The starting design is a nanobody set against a helix-turn-helix transcriptional regulator from Actinomycetes. All structures and binding outcomes here are computed predictions, not measurements.

Target: MGDLERRRLREAGELRVLAHPLRIRIVQVLHELGSATATEVAEKVDESPANCSWHLRQLAKHGFVEETGERKGRQRPWRPVNAFLEWGRPDEAGDVAAAGDELNSALLEHEVGGLRSWLAWRRTDPPEWQDAADFTQCVTWMTADELAEANAEIQRVLMRYQGRTADPGGRPEGVRRVRMFAWAVPAAPTTRAERTTRAERTTRAERTTRAERTTRAESP

Starting nanobody: EVQVVESGGGLVQPGGSLRLSCAASGFTFGRDLKYLGWYRQAPGNQHERVAIILSSGSTFYPDSVKGRFTISRDNAKNTGYLQMNSLKSEDTAVYYCATKLKGSSLYVGPYWGQGTQVTVSS

The two are predicted to dock like this:
């Protein structure tokens, strides 16, 4: 089984090109349509063809989209460059990290927008799709290792059907494009006073017995 | 270019042992690794995770292999391992190493190797 090509984004400029709301929408539309002219994209995103053409050229400058070799009238359609994207490795510079945060924020807003849209129209879907869709939260207590293991498992679930993206012919009957988005992150720390009070009680108890015992090296 | 390559598969009798290796290139375990996992797939089935080792060194196993399989890694050799003992016929599958790197990603899971066949039969 071949994977789609992976691409590591290493430059702040290429991250910021993608961290633009209209350009994210344009790329999304191209993925939905497979290919489209600037005029067809403009109709979908409710913008002028000239503005969409300019944004398509900015995306193309950094390799996120490309013109096809075919003509459709006087225009050549655009298509997305199908690549898995990575950024934010530990060896990257501070401005690259800042640009990565901007991209993360823009992608979050795009996904939240999709969820809001679904909430607005979901009751018009067929019953089987209404029943299959879900919106769930869980707040609980975990160690860092438990959270890391849980996130690995969540990622496996999200990626289970990823091979269908590159294999339209292998898709079963009745499929529909589905958005899956998940996060599992620590909650913000408790208040400083609450943390201090608990730490003082724990430290006092452990100080009483510490003559024979080791300290908690990894505790905050 | 990030790559992982599995080796060490083969034919073994029930009750036997095998040690699989996962050689990584294009990144370093000590700096870059978020986790390394071993997965298996028998024909007609979905991938099943059989072991995972985190950057912290902590390991997790499903009940089906707990006590029989041991995941480990050697950061100096940039290599992960799966020691499989007391093998059963139901362990027959293609085994894949998968590594996830630290950082953000879009539409991408871990890096997968090509797989190595393990066959347990008498």
């Amino acid at each position: 089984m071949g994977d789609l090509e992976r691409r590591r984004l290493r430059e702040a400029g290429e991250l910021r090109v993608l961290a633009h709301p209209l350009r994210i929408r344009i790329v999304q539309v191209l993925h939905e349509l497979g290919s489209a002219t600037a005029t067809e994209v403009a109709e979908k995103v409710d913008e002028s063809p000239a503005n969409c053409s300019w944004h398509l050229r900015q995306l193309a400058k950094h390799g996120f989209v490309e013109e096809t070799g075919e003509r459709k009238g006087r225009q050549r359609p655009w298509r997305p460059v199908n690549a898995f994207l990575e950024w934010g490795r530990p060896d990257e510079a501070g401005d690259v990290a800042a640009a990565g945060d901007e991209l993360n924020s823009a992608l979050l807003e795009h996904e939240v927008g999709g969820l809001r849209s679904w909430l607005a129209w979901r009751r018009t879907d067929p019953p089987e799709w209404q029943d299959a869709a879900d919106f769930t939260q869980c707040v609980t207590w975990m160690t860092a290792d438990e959270l890391a293991e849980a996130n690995a498992e969540i990622q496996r679930v999200l990626m289970r059907y990823q091979g269908r993206t590159a294999d339209p012919g292998g898709r079963p009957e009745g499929v529909r494009r589905v958005r899956m988005f998940a996060w599992a992150v620590p909650a913000a720390p408790t208040t400083r006073a609450e943390r201090t009070t608990r730490a003082e009680r724990t430290t006092r108890a452990e100080r009483t017995t510490r003559a024979e015992r080791t300290t908690r090296a990894e505790s905050p | 270019e990030v790559q992982v390559v599995e080796s060490g598969g083969g034919l073994v009798q029930p009750g036997g042992s095998l040690r699989l290796s996962c050689a990584a290139s294009g990144f370093t375990f000590g700096r870059d690794l978020k986790y390394l996992g071993w997965y298996r797939q028998a024909p007609g089935n979905q991938h099943e995770r059989v072991a995972i080792i985190l950057s912290s060194g902590s390991t997790f196993y499903p009940d089906s292999v707990k006590g029989r399989f041991t995941i480990s890694r050697d950061n100096a050799k940039n290599t992960g391992y799966l020691q499989m003992n007391s093998l059963k016929s139901e362990d027959t599958a293609v085994y894949y190493c998968a590594t996830k790197l630290k950082g953000s990603s879009l539409y991408v899971g871990p890096y997968w190797g090509q797989g190595t066949q393990v066959t347990v039969s008498s």

Numbering runs sequentially along each chain, without an antibody scheme. The binder's CDR3 lies along a target strand, with Ser104 and Leu106 pairing backbone to backbone with target Trp87 and Leu85. CDR2 meets a target helix, where binder Ser56 and Ser58 hydrogen-bond to Asp145. Nearby, framework Arg49 forms salt bridges with target Glu149 and Glu153, and CDR1 Tyr35 hydrogen-bonds to target Gln155.

## Round 1: S56I

With S56I in CDR2, the modelled interaction gets weaker. Isoleucine rests against target Asp145 but cannot supply serine's hydrogen bond, and a hydrocarbon is probably a poor neighbor for that carboxylate. Serine stays.

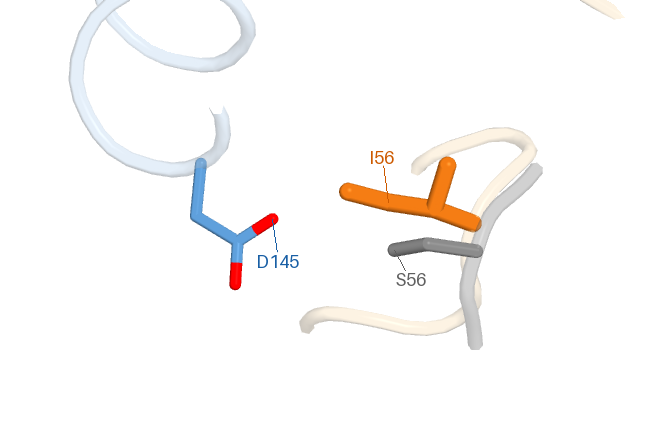
S56I beside target Asp145, with the old side chain gray, the new one orange and the target blue. Throughout, dashed lines are the polar contacts of just the one model drawn; the discussion ignores those that don't recur across predictions.

## Round 2: D32V/S56R/L101W/V108L

D32V/S56R/L101W/V108L, spanning all three CDRs, ranks lower than the starting design and is dropped. Binder Trp101 settles against target Arg89, but Arg56 only grazes target Asp145 despite its complementary charge. The serine hydrogen bond there disappears, as does the one from binder position 108's backbone to target Gln155. Either loss may contribute.

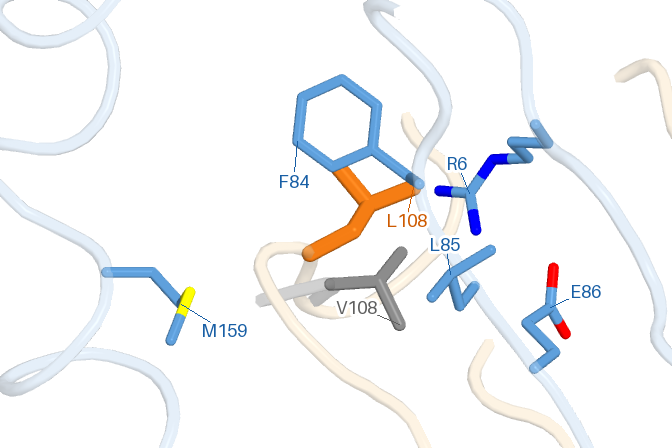
V108L among target Arg6, Phe84, Leu85, Glu86 and Met159.

## Round 3: G26P

G26P in CDR1 leaves predicted binding about the same. Glycine only brushes target Arg89, and proline has no lasting contact, so the position seems peripheral. The starting design remains the best design so far.

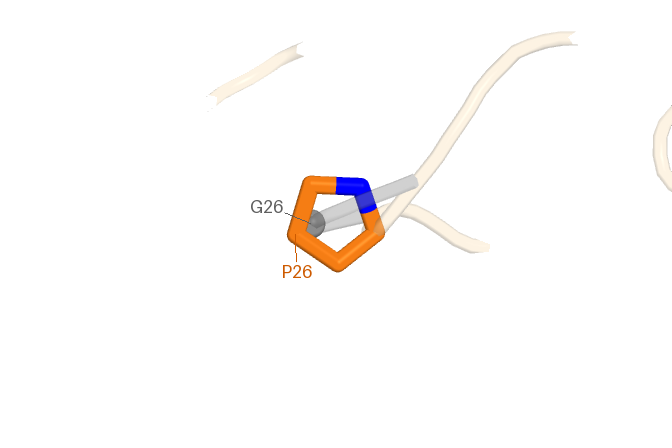
G26P, with no target residue near enough to draw.

## Round 4: L106W

The CDR3 swap L106W is predicted to improve binding and is carried forward. Leucine sits against target Leu85, Trp87 and Leu107. Tryptophan keeps those contacts and the backbone pairing, and also reaches the target's helical Leu18, Ile24, Val27 and Gln28. Its broad indole ring appears to fill a largely hydrophobic pocket that leucine only partly occupies. Elsewhere, binder Tyr107 gains a hydrogen bond to target Gln28, while binder Tyr35 loses its bond to Gln155.

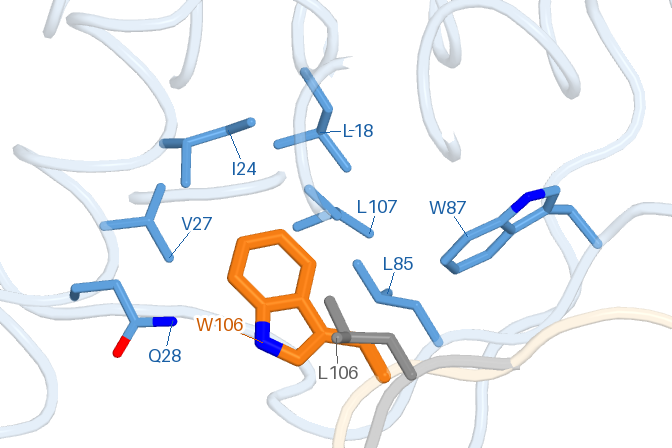
L106W among target Leu18, Ile24, Val27, Gln28, Leu85, Trp87 and Leu107.

## Round 5: S104D

S104D in CDR3 weakens the modelled interaction, so serine stays. Aspartate preserves both the backbone pairing with target Trp87 and the hydrogen bond to target Asn104, although binder Val108 slips off target Arg6. The contacts do not clearly explain the result. One possibility is the cost of stripping water from a charge beside the tryptophan ring.

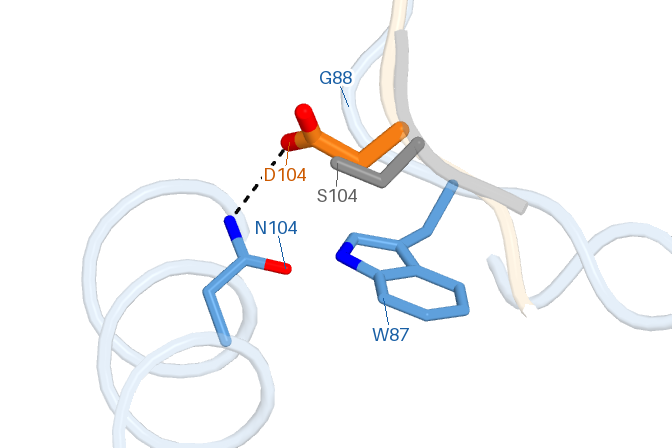
S104D beside target Trp87, Gly88 and Asn104.

## Round 6: K100R

K100R in CDR3 ranks about level with the best design so far and is not kept. Like lysine, arginine lies against target Gln155, and it adds a hydrogen bond there. Binder Tyr35 also bonds to Gln155 again, and framework Gln46 to target Arg160. Extra polar contacts evidently need not raise predicted affinity, perhaps because they replace bonds to water.

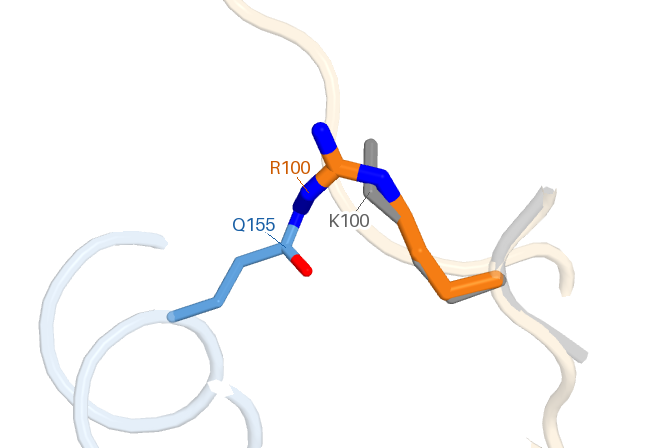
K100R next to target Gln155.

## Round 7: V108L

On its own, V108L makes no appreciable difference to the modelled interaction. Both aliphatic side chains touch target Arg6, Phe84 and Glu86. A backbone hydrogen bond to target Gln155 appears while binder Tyr107 loses one to target Gln162, possibly an even trade. Valine stays.

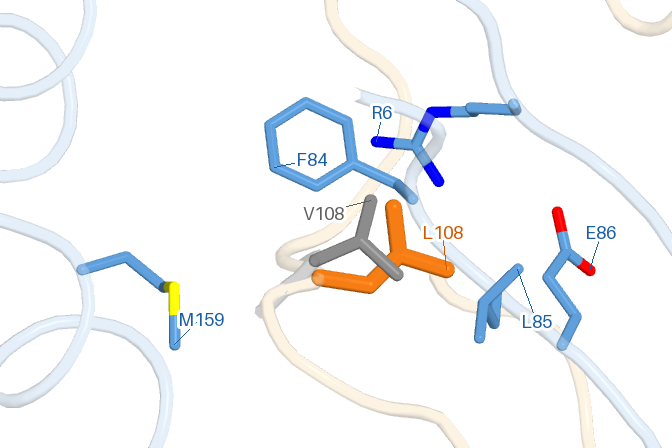
V108L with target Arg6, Phe84, Leu85, Glu86 and Met159.

## Round 8: P110V

P110V, late in CDR3, ranks higher and joins L106W in the best design so far. Valine retains the backbone hydrogen bond to target Arg6 and adds nonpolar contact with target Met159. Binder Val108 also shifts from target Arg6 and Phe84 to Leu158 and Met159. The benefit may come from covering this hydrophobic patch of helix, from releasing proline's backbone constraint, or both.

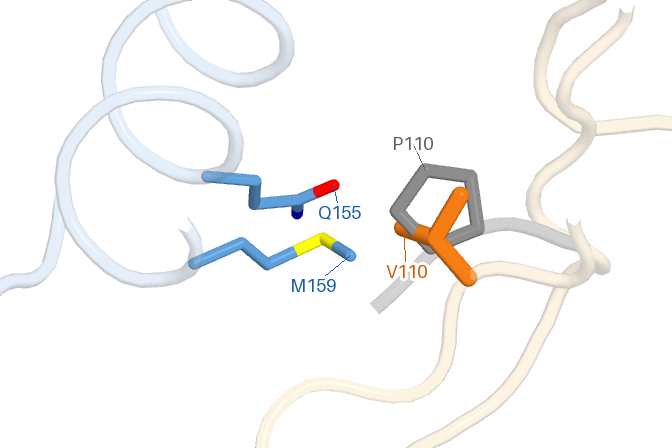
P110V near target Gln155 and Met159.

## Round 9: L54Y/S104G/V108I/V110S

The modelled interaction gets much weaker with L54Y/S104G/V108I/V110S, and the set is discarded. In CDR2, Tyr54 leaves target Asp145 and hydrogen-bonds to Glu149. In CDR3, Gly104 keeps its backbone pairing but loses serine's packing against target Trp87 and bond to target Asn104. Binder Ile108 and Ser110 still reach target Met159, while framework contacts with target Arg156 and Arg160 vanish. No single swap can be blamed.

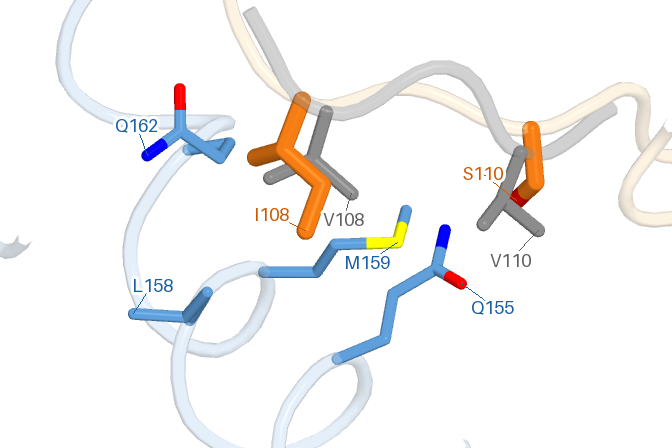
V108I/V110S beside target Gln155, Leu158, Met159 and Gln162.

## Round 10: Y35I/K102W/W106L/V108H

Y35I/K102W/W106L/V108H is predicted to impair binding severely and is not kept. The binder cannot be placed reliably, so its new contacts are unknown. The set removes the pocket-filling tryptophan, which plausibly hurts given round 4. It also replaces the side chains that meet target Ala152, Pro90 and Leu158.

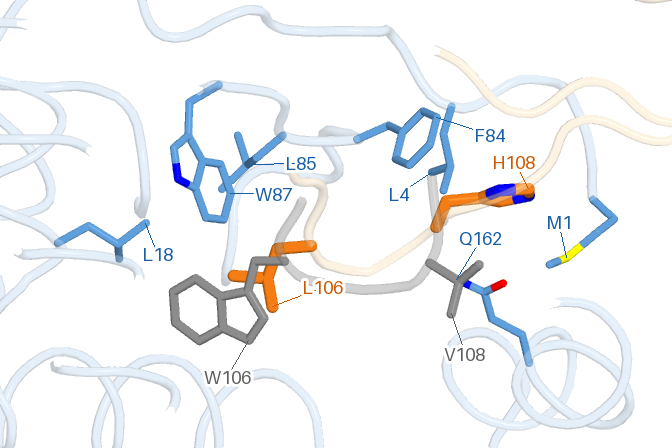
W106L/V108H with target residues including Leu18, Phe84, Leu85, Trp87 and Gln162.

## Round 11: G26Y/K102S/S104E/S105E

G26Y/K102S/S104E/S105E ranks far lower, leaving the best design so far unchanged. The complex is again too uncertain for contacts to be read. Before the swaps, binder Lys102 rests on target Pro90 and binder Ser105 on target Glu86. Removing a positive charge and adding glutamates near Glu86 could cause repulsion, but that is conjecture.

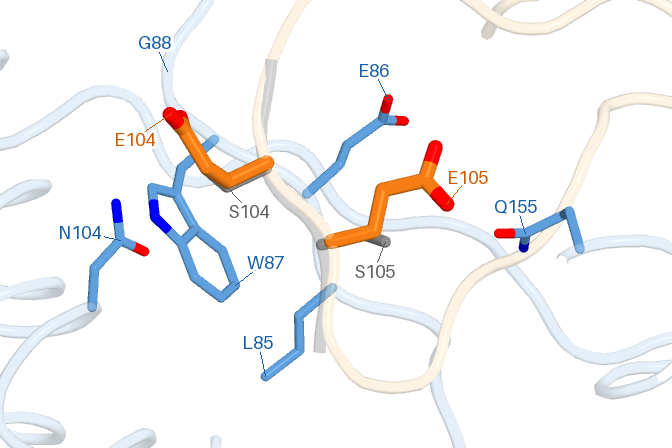
S104E/S105E with target Leu85, Glu86, Trp87, Gly88, Asn104 and Gln155.

## Round 12: R31N/Y35L/F60Y/G109N

R31N/Y35L/F60Y/G109N gives a weaker modelled interaction and is set aside. Binder Asn109 gains hydrogen bonds to target Arg6 and Glu86, and Tyr60 in CDR2 lies on target Glu149 as phenylalanine does. However, binder Leu35 lacks tyrosine's bond to target Gln155, and the framework loses packing against target Glu153, Arg156 and Arg160. Losses along this helix may outweigh the gains in CDR3.

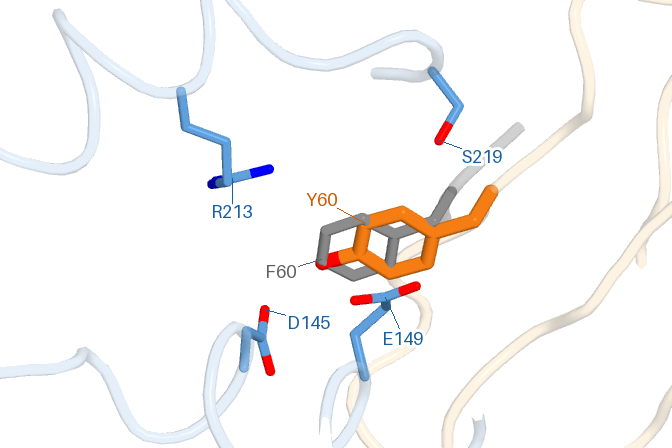
F60Y with target residues including Asp145 and Glu149.

## Round 13: R31E/S104F/V108P/G109A

With R31E/S104F/V108P/G109A the modelled interaction gets stronger, and all four swaps are carried forward. Binder Phe104 gives up serine's hydrogen bond to target Asn104 but keeps the backbone pairing and lies across target Trp87, Gly88 and Asn104. Binder Pro108 adds target Gln162 to the Leu158 and Met159 contacts. Binder Ala109 nestles against target Phe84 and Glu86, where glycine hardly reaches.

In CDR1, Glu31 has no stable contact, while neighboring Asp32 gains a salt bridge to target Arg89. Fuller packing and a stiffer CDR3 may both help, but this round cannot separate them.

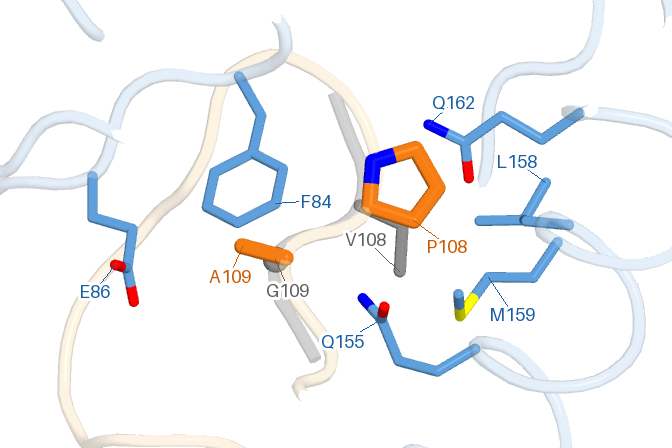
V108P/G109A among target Phe84, Glu86, Gln155, Leu158, Met159 and Gln162.

## Round 14: W106Q

W106Q is predicted to impair binding, so tryptophan stays. Glutamine holds on to target Leu85, backbone bond included, but loses the rest of the pocket. Together with round 4, this suggests that the site rewards a large, mostly nonpolar ring beyond what the strand pairing provides.

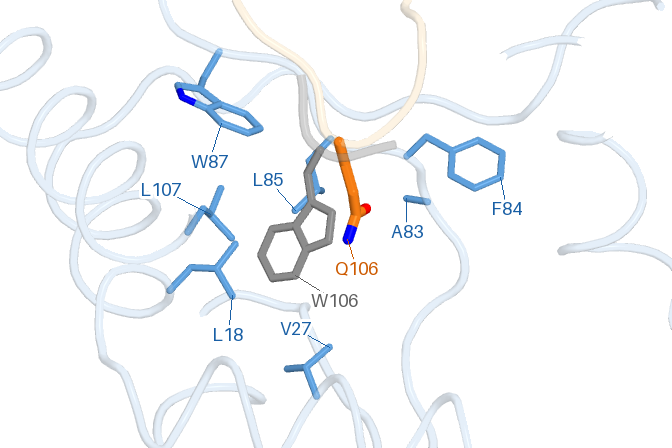
W106Q with target residues including Leu18, Val27, Leu85, Trp87 and Leu107.

## Round 15: Y35M/L54H/F104Y/P108L

Y35M/L54H/F104Y/P108L ranks far below the best design so far and is dropped. Binder Met35, Tyr104 and Leu108 touch the same target residues as their predecessors. Binder His54 loses target Asp145, and framework Arg49 no longer packs against target Glu149. These modest changes do not account for so large a fall.

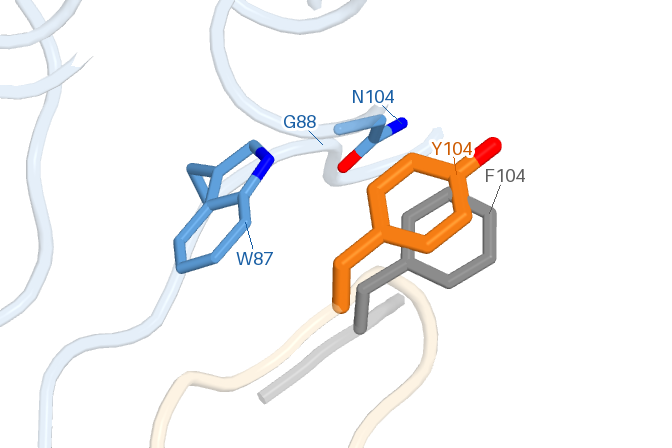
F104Y beside target Trp87, Gly88 and Asn104.

## Round 16: F104L

F104L makes the modelled interaction weaker, and phenylalanine is retained. Leucine still pairs with and touches target Trp87, but no longer covers target Gly88 and Asn104. Since both side chains are hydrophobic, the ring's reach and flat shape probably make the difference.

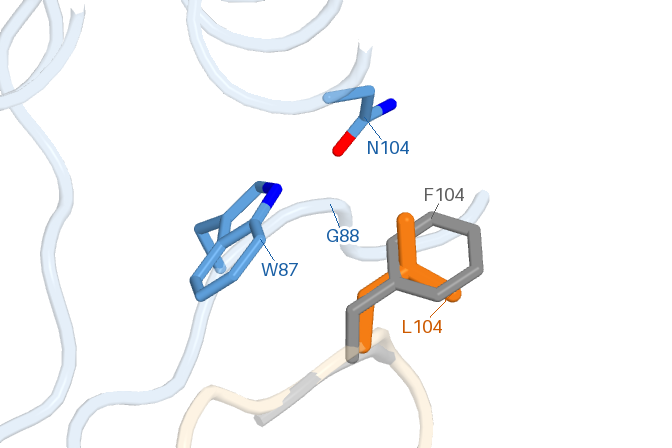
F104L beside target Trp87, Gly88 and Asn104.

## Round 17: F60N/L101I/S105F/Y111V

Predicted binding falls sharply with F60N/L101I/S105F/Y111V, which is not adopted. Binder Asn60 hydrogen-bonds to target Glu149 but leaves Asp145, and binder position 101 moves from target Arg8 to Arg6. Binder Phe105 gains contact with target Phe84 and Glu86, whereas Val111 loses all of tyrosine's contacts with those residues and Arg6, including the Glu86 hydrogen bond. Losing the rings at binder positions 60 and 111 is a plausible cause, though neither is tested alone.

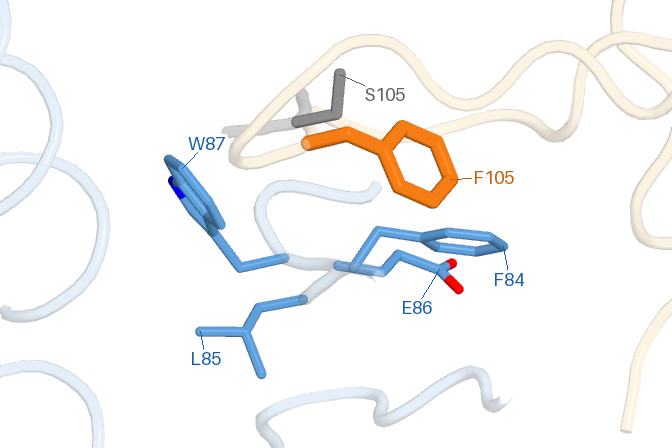
S105F along target Phe84, Leu85, Glu86 and Trp87.

## The final design

The best design overall comes from round 13. It carries R31E/S104F/L106W/V108P/G109A/P110V, ranks far higher than the start and has a confidently predicted interface.

Final nanobody: EVQVVESGGGLVQPGGSLRLSCAASGFTFGEDLKYLGWYRQAPGNQHERVAIILSSGSTFYPDSVKGRFTISRDNAKNTGYLQMNSLKSEDTAVYYCATKLKGFSWYPAVYWGQGTQVTVSS

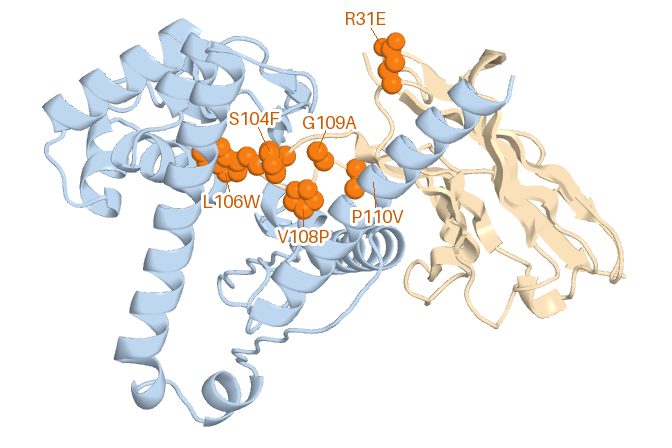
The final complex, with the target pale blue, the binder pale orange and side chains that differ from the start as orange spheres.

## What the target favors

The predictions favor a CDR3 that pairs its backbone with target Leu85 and Trp87 and carries aromatic rings at the pairing positions. The clearest evidence is for binder Trp106, which outranks leucine and glutamine in the hydrophobic pocket, and Phe104, which outranks leucine. Further along the loop, Val110 against target Met159 is preferred to proline. The binder's compact Pro108 and Ala109 also fit, as does Tyr111 at target Glu86, though their support comes from combined swaps.

On the target's acidic helix, the favored design keeps a small hydrogen-bond donor at binder position 56, the Arg49 salt bridges, and packing from binder Tyr35, Leu54 and Phe60. The predictions argue against isoleucine at binder position 56, an acid at 104 and a smaller side chain at 106. Added hydrogen bonds alone, as with K100R, need not bring any predicted gain.